Worked Problems in Binder Design: A Minibinder Against a PatG Domain-Containing Protein

The target is a PatG domain-containing protein from Gammaproteobacteria, possibly one domain of it.

Target sequence: MTMQIQQTVNNPVAPTITQRVLETLDESKSADISPPDQINYPPTQEYIYVVGHVNAHFPNLSVEKEFYQACVLTGVDVSSIKSVDDDVALAKLNQDAELNPLLFKGLGQPQNEYVAREMNWLLSNVDNNEVYTLITDSEDSMRQFVAALGLETQPVILIGQMMQDSRVLVSNLIPCDSTPVNKAHLESQNSNMKELVEEIRSLNNNNGIRNEDRALNYTLYNNSKVFSESYNLCFNPNPSGPNPNGYQLVNVEVVTDWSGDRLVSKMIFNYQGINTGAKQSWYSTVDVTGEYPFTLAEWKRFLPQY
Starting binder sequence: MLELSFSFMKEDKEKQKEFRKKMSEFLEKLGSEDTELIVMTSIMEDEDGEKYYLVEFFITPTLEERKRMR

Predicted structure:
Amino acid sequence: MTMQIQQTVNNPVAPTITQRVLETLDESKSADISPPDQINYPPTQEYIYVVGHVNAHFPNLSVEKEFYQACVLTGVDVSSIKSVDDDVALAKLNQDAELNPLLFKGLGQPQNEYVAREMNWLLSNVDNNEVYTLITDSEDSMRQFVAALGLETQPVILIGQMMQDSRVLVSNLIPCDSTPVNKAHLESQNSNMKELVEEIRSLNNNNGIRNEDRALNYTLYNNSKVFSESYNLCFNPNPSGPNPNGYQLVNVEVVTDWSGDRLVSKMIFNYQGINTGAKQSWYSTVDVTGEYPFTLAEWKRFLPQY
Amino acid sequence: MLELSFSFMKEDKEKQKEFRKKMSEFLEKLGSEDTELIVMTSIMEDEDGEKYYLVEFFITPTLEERKRMR
Repeated sequence: MTMQIQQTVNNPVAPTITQRVLETLDESKSADISPPDQINYPPTQEYIYVVGHVNAHFPNLSVEKEFYQACVLTGVDVSSIKSVDDDVALAKLNQDAELNPLLFKGLGQPQNEYVAREMNWLLSNVDNNEVYTLITDSEDSMRQFVAALGLETQPVILIGQMMQDSRVLVSNLIPCDSTPVNKAHLESQNSNMKELVEEIRSLNNNNGIRNEDRALNYTLYNNSKVFSESYNLCFNPNPSGPNPNGYQLVNVEVVTDWSGDRLVSKMIFNYQGINTGAKQSWYSTVDVTGEYPFTLAEWKRFLPQY
Repeated sequence: MLELSFSFMKEDKEKQKEFRKKMSEFLEKLGSEDTELIVMTSIMEDEDGEKYYLVEFFITPTLEERKRMR
């Protein structure tokens, strides 16, 4: 499939305004006992659902030396990652999953807990732009975050909440390899399906902060029906139908609107018949209210059937 | 999760009557404390530029129930 896929955002329905009440920031129920390793800053109502790579930069050479010294004292060999401030080494970590886990396994050691807190934790999008500084809300959360990175493959889906100081409080990391779409379609031997998934999934090239982006990123990794039905349109057409050569996906339009206190996105997939030019459209609907998206409609025809 | 969707032209009274009947039957399934209703109404255009209504109903887990399902 050699189609150019474009994202278009439309809001065709007059707005229904409902103000959501976010989580209370005054958390007397959260009895975090000191000492605080991260101060809880007020969250915004902006949530993050982004695909990318987690990186860690040493803040200075002094902290880097402490990391190496602590690893030597415990016999943990991290010599192959001699400097993570080296941009070439960081770019190589994104290309070689073996180097990424080694750094994070080192940072996960008990003697390196201070180092892990001092690291500059960043998320890079699929275009390799560092777009978010990452924080956790406690020492326990940081330990769990680092431990997960030492066991997980990249890329990942980062789920979090934007803080008022522009840092992202991490709620979850999900390896892309473990997602329903990867399990359903990329573990098979069907090369046409793999190519289709990779081409449509290229729409994940966004920062996952806009509601349309969050809905789309969620769909690209969790809605396997989008891909199986696109495969049938593109590679398994009805031979006696009007478009026996199949269809080509032309673009995806995203329409987001309020329904009461819910924010709902429709992702409209527009297809065109090969050699016929015939058009047909299908859509998926996702509730993007709050931090975790939820599919409402997996795959429906976008034209009225009178 | 349960869904009902319906589309009709603005002036189509017969489709509106059918919609009301199906909506009533669908809503009888709403009654669990761990579910809620989401309703979306859209004014859309077909390929010929004619406008129609698209009304979608979803009986879905509440936000609280979704947290437990994770």

Structures and binding outcomes alike are computed by a structure prediction model, not measured, so whether any design really binds is unknown.

1. Problem: The starting design is the first reference. What happens with E3D/Y52Q/R70E, which alters the first strand, the third strand and the C-terminal loop of the binder?
Solution: Predicted binding is greatly improved, and this variant becomes the best design so far. Binder Glu3 only grazed target Leu296, Ala297 and Lys300; Asp3 forms a salt bridge with Lys300. Binder Tyr52 packed against target Pro304, while Gln52 touches Phe302 and Pro304 and its side chain hydrogen-bonds to the backbone of Gln305. Binder Arg70 loses its contact with target Tyr292 on becoming Glu. The new polar contacts probably help, but the whole pose also shifts, so no single mutation can be credited.

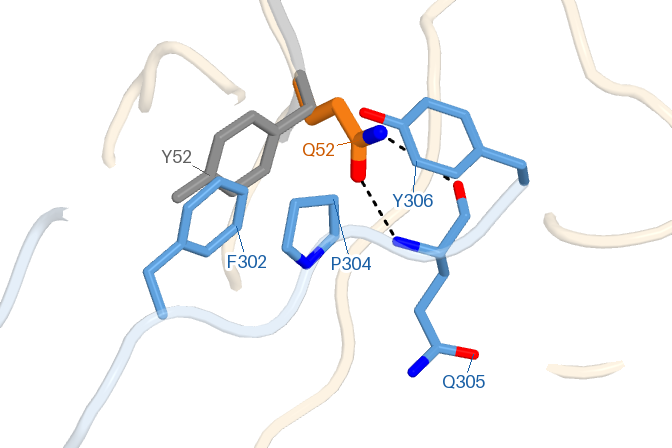
Close-up of Y52Q near target Phe302, Pro304, Gln305 and Tyr306, with the old binder laid onto the new pose; the old side chain is gray, the new one orange and the target's residues blue. Each close-up shows one of several predicted models, with close polar atoms joined by dashes; the discussion ignores those that don't recur across predictions.

2. Problem: Next comes K15W/L37R/M44D/E45F, with one mutation in the first helix and three in the second strand. How does it compare?
Solution: It scores far below the best design so far, which is kept. Binder Met44 packs on target Ile268 and Phe302, and binder Glu45 makes a salt bridge with target Lys279. Lys15 and Leu37 make only slight contacts, with target Gln305 and Tyr306 and with target Ser259. The model finds no binding pose it trusts for the variant, so its new contacts cannot be read. One likely factor is M44D, which puts a negative charge where a nonpolar side chain met nonpolar neighbors.

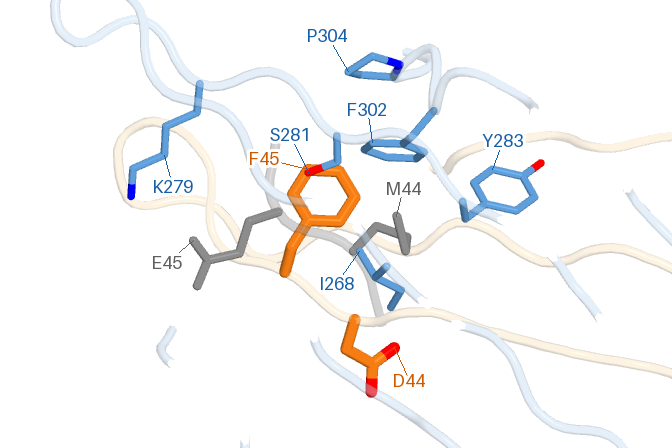
Close-up of E45F and M44D near target Ile268, Lys279, Ser281, Tyr283, Phe302 and Pro304, with the variant laid onto the earlier design's pose.

3. Problem: Consider F19L/V39S/S42T/T60S. Position 19 is in the first helix, away from the target; 39 and 42 are in the second strand, and 60 is in the third. What is the effect?
Solution: Predicted binding is improved, and the variant becomes the best design so far. Position 39 keeps its backbone hydrogen bond to target Ser259 whichever side chain it carries. Binder Ser42 both hydrogen-bonded to and packed on target Lys266; Thr42 keeps only the packing. Binder Thr60 brushed target Arg262 and Phe294, whereas Ser60 hydrogen-bonds to Arg262. That new bond may contribute, though the four mutations were not separated.

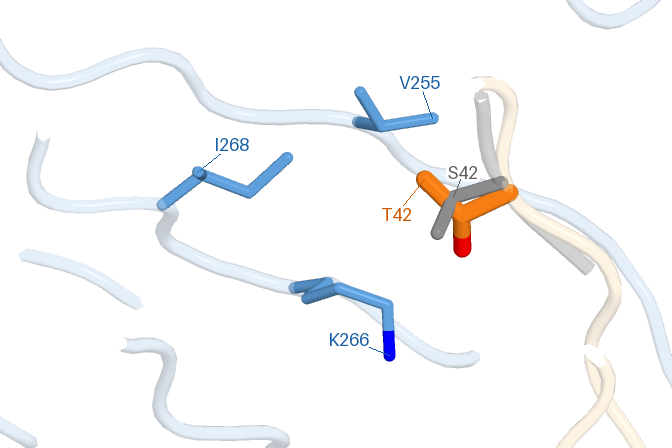
Close-up of S42T near target Val255, Lys266 and Ile268.

4. Problem: M23R/G31L/E56N changes the first helix, the loop after it and the third strand. Only position 56 touches the target. Where does this variant land?
Solution: Far below the best design so far, which stays in place. Binder Glu56 forms a salt bridge with target Lys266, and it hydrogen-bonds to and packs on target Tyr283. No trustworthy pose is predicted for the variant, so what Asn56 does here is unknown. E56N removes a negative charge facing a lysine, but M23R or G31L could equally have disturbed the binder itself. The contacts do not settle the matter.

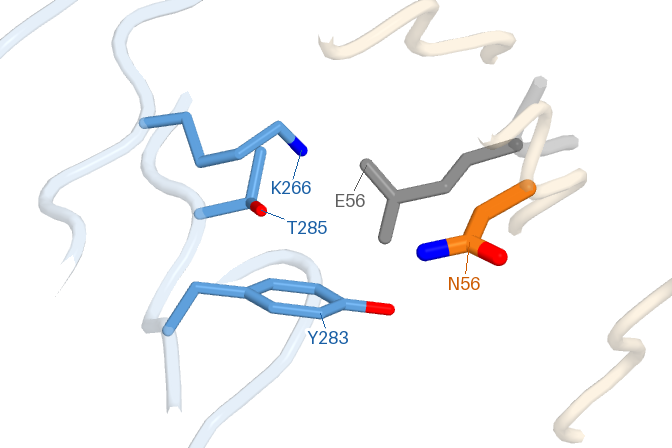
Close-up of E56N near target Lys266, Tyr283 and Thr285, with the variant laid onto the earlier design's pose.

5. Problem: D3S/E36F/M44L/E47L removes three acidic side chains, from the first strand, the second strand and the loop after it, and trades one nonpolar residue for another. What follows?
Solution: Predicted binding is greatly reduced, and the best design so far is unchanged. Before the mutations, binder Asp3 pairs with target Lys300, and binder Glu36 pairs with target Arg262 despite lying near the like-charged Asp261. Met44 packs on target Ile268 and Phe302, and Glu47 just reaches Lys279 and Tyr306. The variant has no reliable pose. Losing the negative partners of Lys300 and Arg262 is a plausible cause, though not an isolated one.

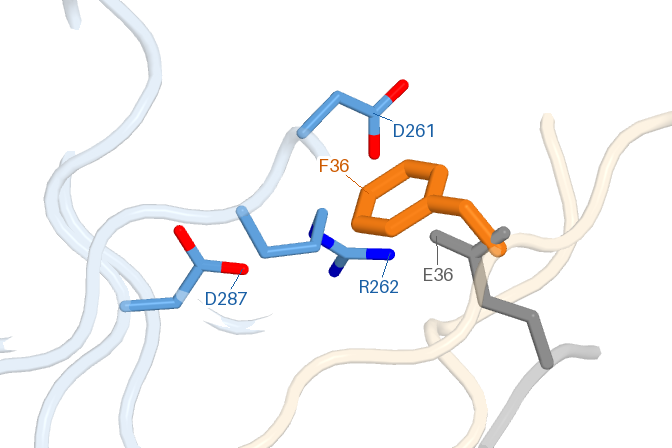
Close-up of E36F near target Asp261, Arg262 and Asp287, with the variant laid onto the earlier design's pose.

6. Problem: T42A/Q52E/E56M/R66P spans the second strand, the third strand and the second helix. How does it fare?
Solution: This variant scores far below the best design so far and is not carried forward. Binder Thr42 packs on target Lys266, Gln52 hydrogen-bonds to the backbone of Gln305, and Glu56 engages Lys266 and Tyr283. Arg66 forms a salt bridge with target Asp287 and packs on Phe294. No dependable pose emerges after the mutations. Met56 cannot replace the charge and hydrogen bonding of Glu56, which may be part of the problem, but all four changes hit contact positions.

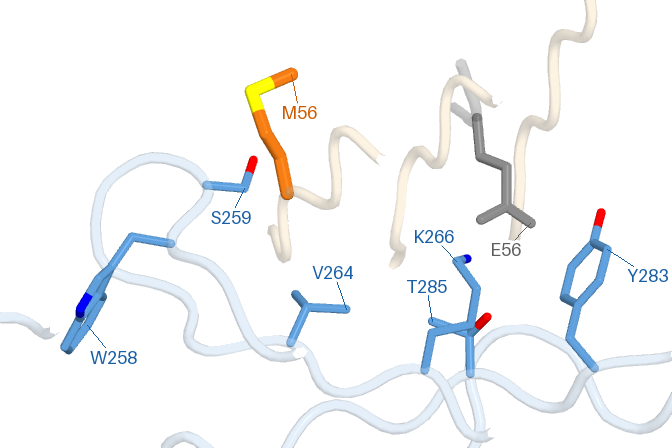
Close-up of E56M near target Trp258, Ser259, Val264, Lys266, Tyr283 and Thr285, with the variant laid onto the earlier design's pose.

7. Problem: I38D/E56G/L63H touches the second strand, the third strand and the second helix. What does it do to the prediction?
Solution: Predicted binding drops sharply, leaving the best design so far as it was. Binder Ile38 packs on target Arg262 and Leu296, Glu56 holds Lys266 and Tyr283, and Leu63 packs on Arg262 and Thr289. With the mutations, the model no longer commits to a pose. A likely contributor is E56G, since glycine has no side chain to reach Lys266 or Tyr283; the shares of the other two remain unknown.

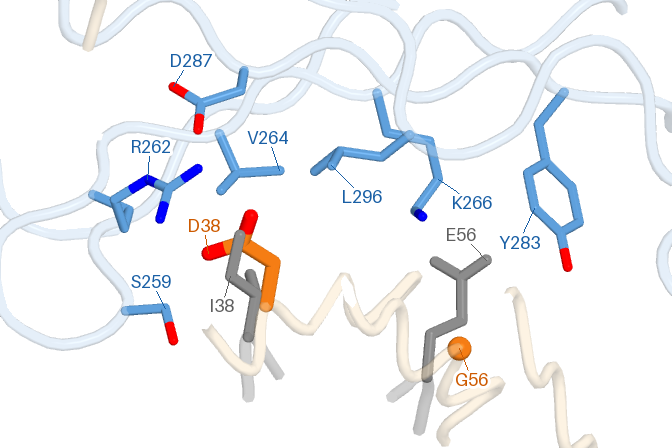
Close-up of I38D and E56G near target Ser259, Arg262, Val264, Lys266, Tyr283, Asp287 and Leu296, with the variant laid onto the earlier design's pose.

8. Problem: M40A/E56M/F58I/L63G alters one residue of the second strand, two of the third and one of the second helix. Is the result above or below the reference?
Solution: Well below, so the best design so far is retained. Binder Met40 packs on target Val255, Thr256, Val264 and Lys266; Phe58 covers Thr285 and Leu296; Leu63 lies against Arg262 and Thr289. Glu56 supplies the polar contacts to Lys266 and Tyr283. The variant yields no pose worth reading. The set strips away much side-chain bulk, which probably weakens the modelled packing, but the loss cannot be divided among the mutations.

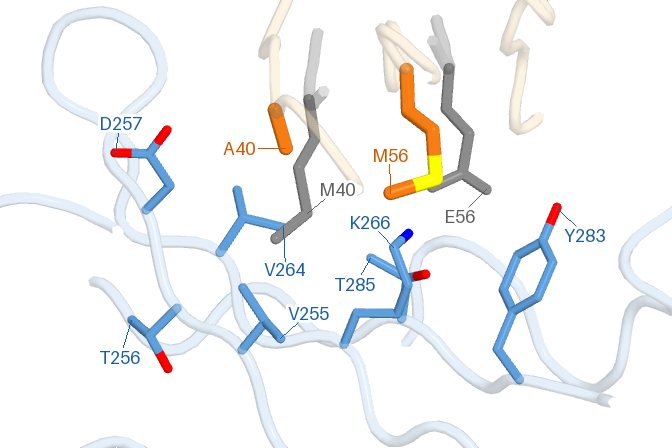
Close-up of M40A and E56M near target Val255, Thr256, Asp257, Val264, Lys266, Tyr283 and Thr285, with the variant laid onto the earlier design's pose.

9. Problem: S5G/R20K/L63A/E70P puts mutations in the first strand, both helices and the C-terminal loop. What is the outcome?
Solution: Predicted binding is reduced, plainly but not drastically, and the best design so far stands. Here the pose can be read. Binder Leu63 packed on target Arg262 and Thr289, and Glu70 packed on Tyr292; Ala63 and Pro70 make no steady contact. The light touches of Ser5 on Tyr283 and Arg20 on Ser259 also vanish, as does the backbone hydrogen bond from binder Pro61 to Arg262. Alanine is probably too small to replace leucine's packing, though the other losses may matter too.

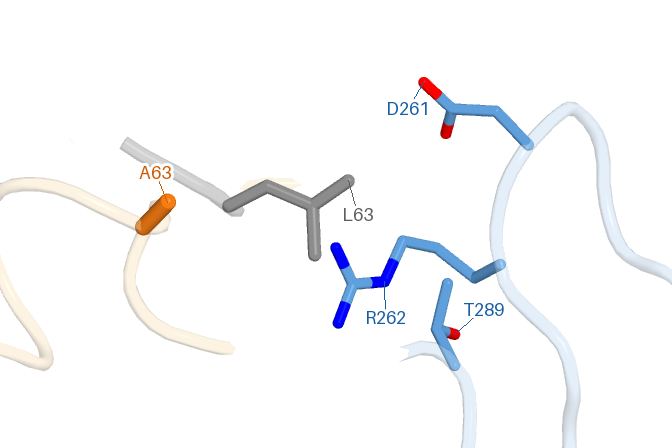
Close-up of L63A near target Asp261, Arg262 and Thr289.

10. Problem: S7V/Q52F/E56D/E70R changes the first strand, two positions in the third and the C-terminal loop. How does this variant compare?
Solution: Predicted binding is essentially unchanged, so the best design so far is kept. Asp56 retains Glu56's salt bridge with target Lys266 and its contacts with Tyr283. Val7 gives up Ser7's hydrogen bond to the backbone of Leu303 but packs on Phe302 and Gln305. Phe52 loses Gln52's hydrogen bond to the backbone of Gln305 yet still packs on Phe302 and Pro304, and Arg70 packs on Tyr292 as Glu70 did. Elsewhere, binder Ser5 gains hydrogen bonds to Tyr283 and Lys300, while Glu45 loses its salt bridge with Lys279. Gains and losses appear to balance.

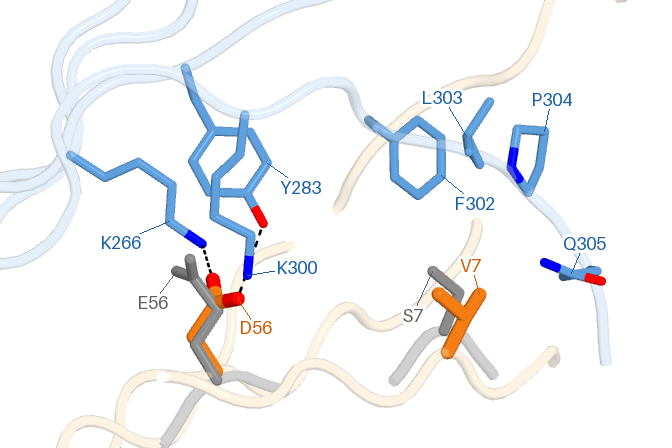
Close-up of E56D and S7V near target Lys266, Tyr283, Lys300, Phe302, Leu303, Pro304 and Gln305.

11. Problem: I38L/M44F/L63I/R66K swaps each residue for a chemically similar one, two in the second strand and two in the second helix. Does the similarity carry through?
Solution: No: the variant scores far below the best design so far, which remains. Binder Ile38 packs on target Arg262 and Leu296, Met44 on Ile268 and Phe302, and Leu63 on Arg262 and Thr289, while Arg66 pairs with Asp287. Greasiness and charge are conserved, yet no confident placement results. Side-chain size and shape may therefore matter here, but the contacts do not show which swap is responsible.

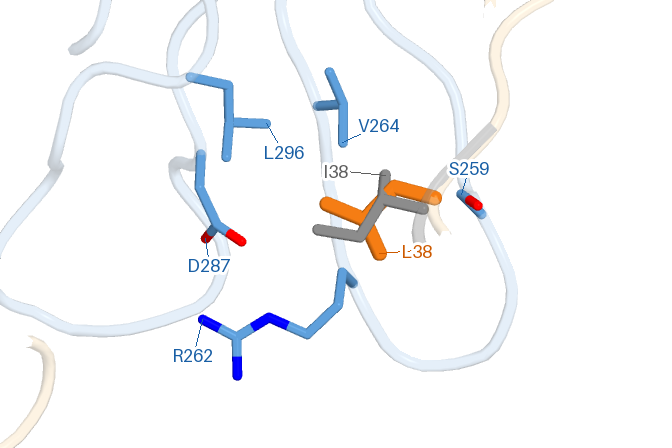
Close-up of I38L near target Ser259, Arg262, Val264, Asp287 and Leu296.

12. Problem: L37F/E45K/Q52R places two mutations in the second strand and one in the third. What does the model predict?
Solution: Predicted binding is greatly reduced, and the best design so far does not change. Binder Leu37 barely meets target Ser259, Glu45 makes a salt bridge with Lys279, and Gln52 hydrogen-bonds to the backbone of Gln305 while packing on Phe302 and Pro304. The variant's pose is too uncertain to interpret. E45K sets a positive charge near the positive Lys279, a likely source of repulsion, though it was not tested alone.

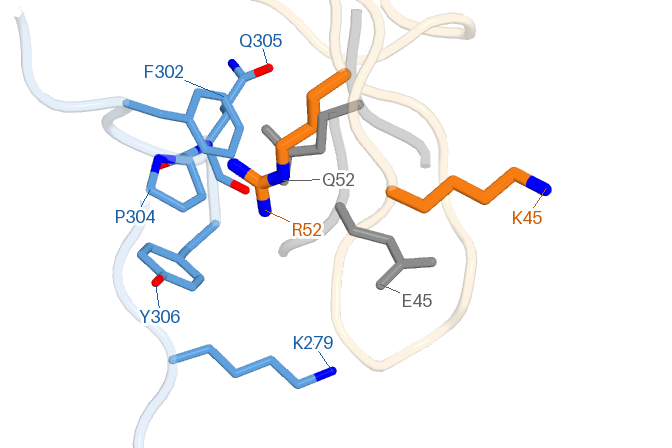
Close-up of Q52R and E45K near target Lys279, Phe302, Pro304, Gln305 and Tyr306, with the variant laid onto the earlier design's pose.

13. Problem: S24D/L30Y/S32T/E56N has three mutations in or just after the first helix, away from the target, and one in the third strand. What is the result?
Solution: The variant scores above its reference and becomes the best design so far. Asn56 loses Glu56's salt bridge with target Lys266 but keeps hydrogen bonds to Lys266 and Tyr283 and still packs on Tyr283. Binder Asp3 also packs on Ala297 and Lys300, and Ser7 on Pro304. A neutral polar side chain thus seems sufficient at position 56, which makes E56N a less likely culprit in problem 4. The contacts do not explain what the three distant mutations add.

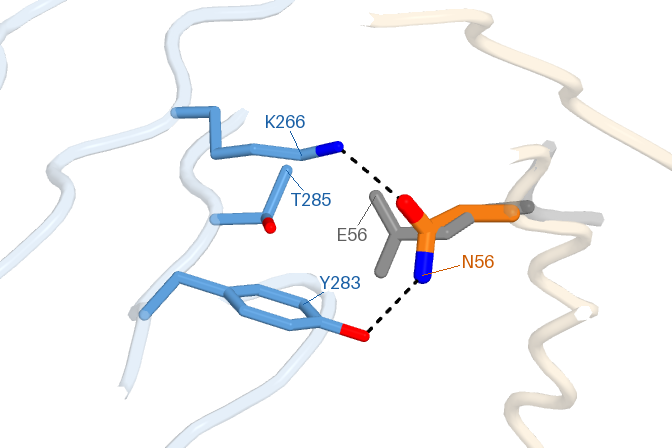
Close-up of E56N near target Lys266, Tyr283 and Thr285.

14. Problem: M44L/E47Q/L54R/E70R alters the second strand, the loop after it, the third strand and the C-terminal loop. Where does it score?
Solution: Far below the best design so far, which is retained. The binder now sits differently on the target. Met44 had packed on target Ile268 and Phe302, and Leu54 on Tyr283 and Phe302; Leu44 instead meets Arg210, Glu212 and Val254, and Arg54 pairs with Asp213 close to the like-charged Arg210. Glu47's hydrogen bond to the backbone of Lys279 gives way to a backbone pairing of Gln47 with Thr256, and Arg70 loses Tyr292. Putting a charge in place of Leu54 probably disfavors the original pose.

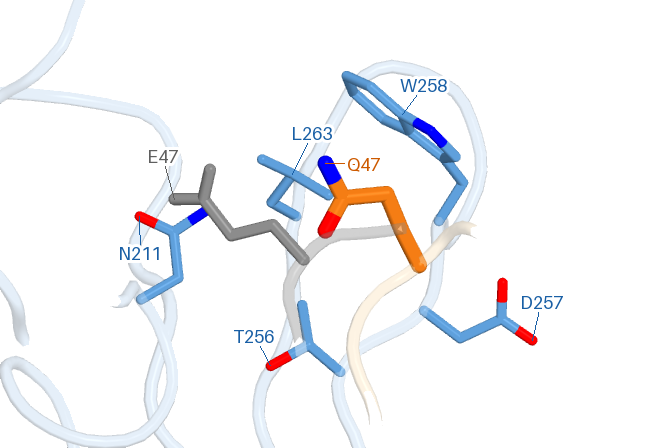
Close-up of E47Q near target Asn211, Thr256, Asp257, Trp258 and Leu263, with the old binder laid onto the new pose.

15. Problem: M1L/E45F/L63Y changes the N-terminal loop, the second strand and the second helix. What becomes of the prediction?
Solution: Predicted binding falls steeply, and the best design so far is kept. Again the pose is different. Binder Met1 loses its packing on target Leu296, and position 63 exchanges Arg262 and Thr289 for Gly260. Glu45 had only light contact with Lys279 and Phe302; Phe45 packs on Glu199, Leu203, Leu249 and Asn251. The larger nonpolar surface of Phe45 may favor this other site, but the three mutations cannot be separated.

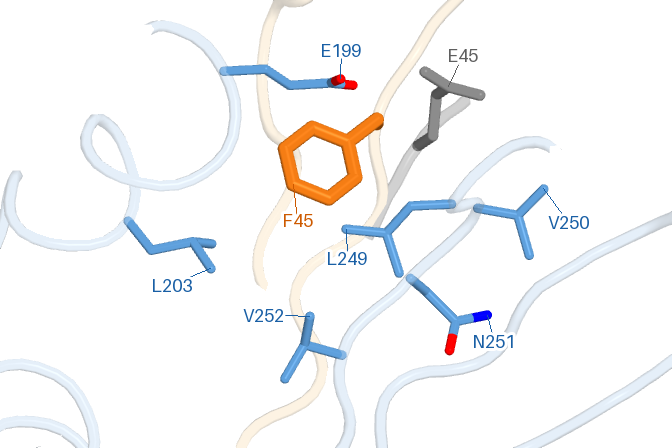
Close-up of E45F near target Glu199, Leu203, Leu249, Val250, Asn251 and Val252, with the old binder laid onto the new pose.

The best design overall is the variant from problem 13, with predicted binding far above that of the starting design.

Final binder sequence: MLDLSFSFMKEDKEKQKELRKKMDEFLEKYGTEDTELISMTTIMEDEDGEKQYLVNFFISPTLEERKRME

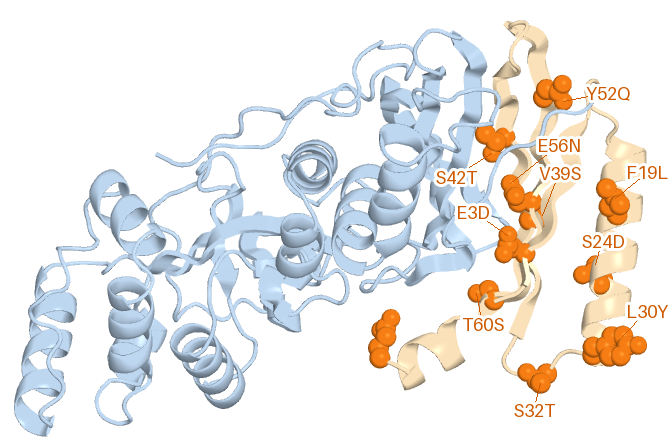
The whole final complex, with the target pale blue, the binder pale orange and the side chains that differ from the start shown as orange spheres.

What this target wants from a binder

The predictions favor a nonpolar core ringed by polar contacts. In the core, binder Ile38 and Phe58 cover target Leu296, Met40 meets Val255 and Val264, and Met44 and Leu54 pack around Phe302. Every set that altered Ile38, Met44 or Leu63 lowered predicted binding, even with similar residues, so keeping them is the cautious choice, although none was tested alone.

Around the core, position 56 needs a side chain that can hydrogen-bond to target Lys266 and Tyr283. Glu, Asp and Asn all manage this in readable poses, while the sets with Met or Gly fail. An acid at position 3 suits Lys300, and Glu36 suits Arg262, which Ser60 also reaches. Gln52 fits beside Phe302 and Pro304; Phe is tolerated there, but sets with Glu or Arg score far lower. Position 70 is more permissive, since either Glu or Arg can pack on Tyr292.

The predictions advise against charge in the nonpolar core, loss of bulk at position 63, and Phe or Lys at position 45, with the caution that these mutations always came in company. Residues away from the target deserve care too: some changes there accompany gains and others accompany failures, for reasons the contacts do not reveal.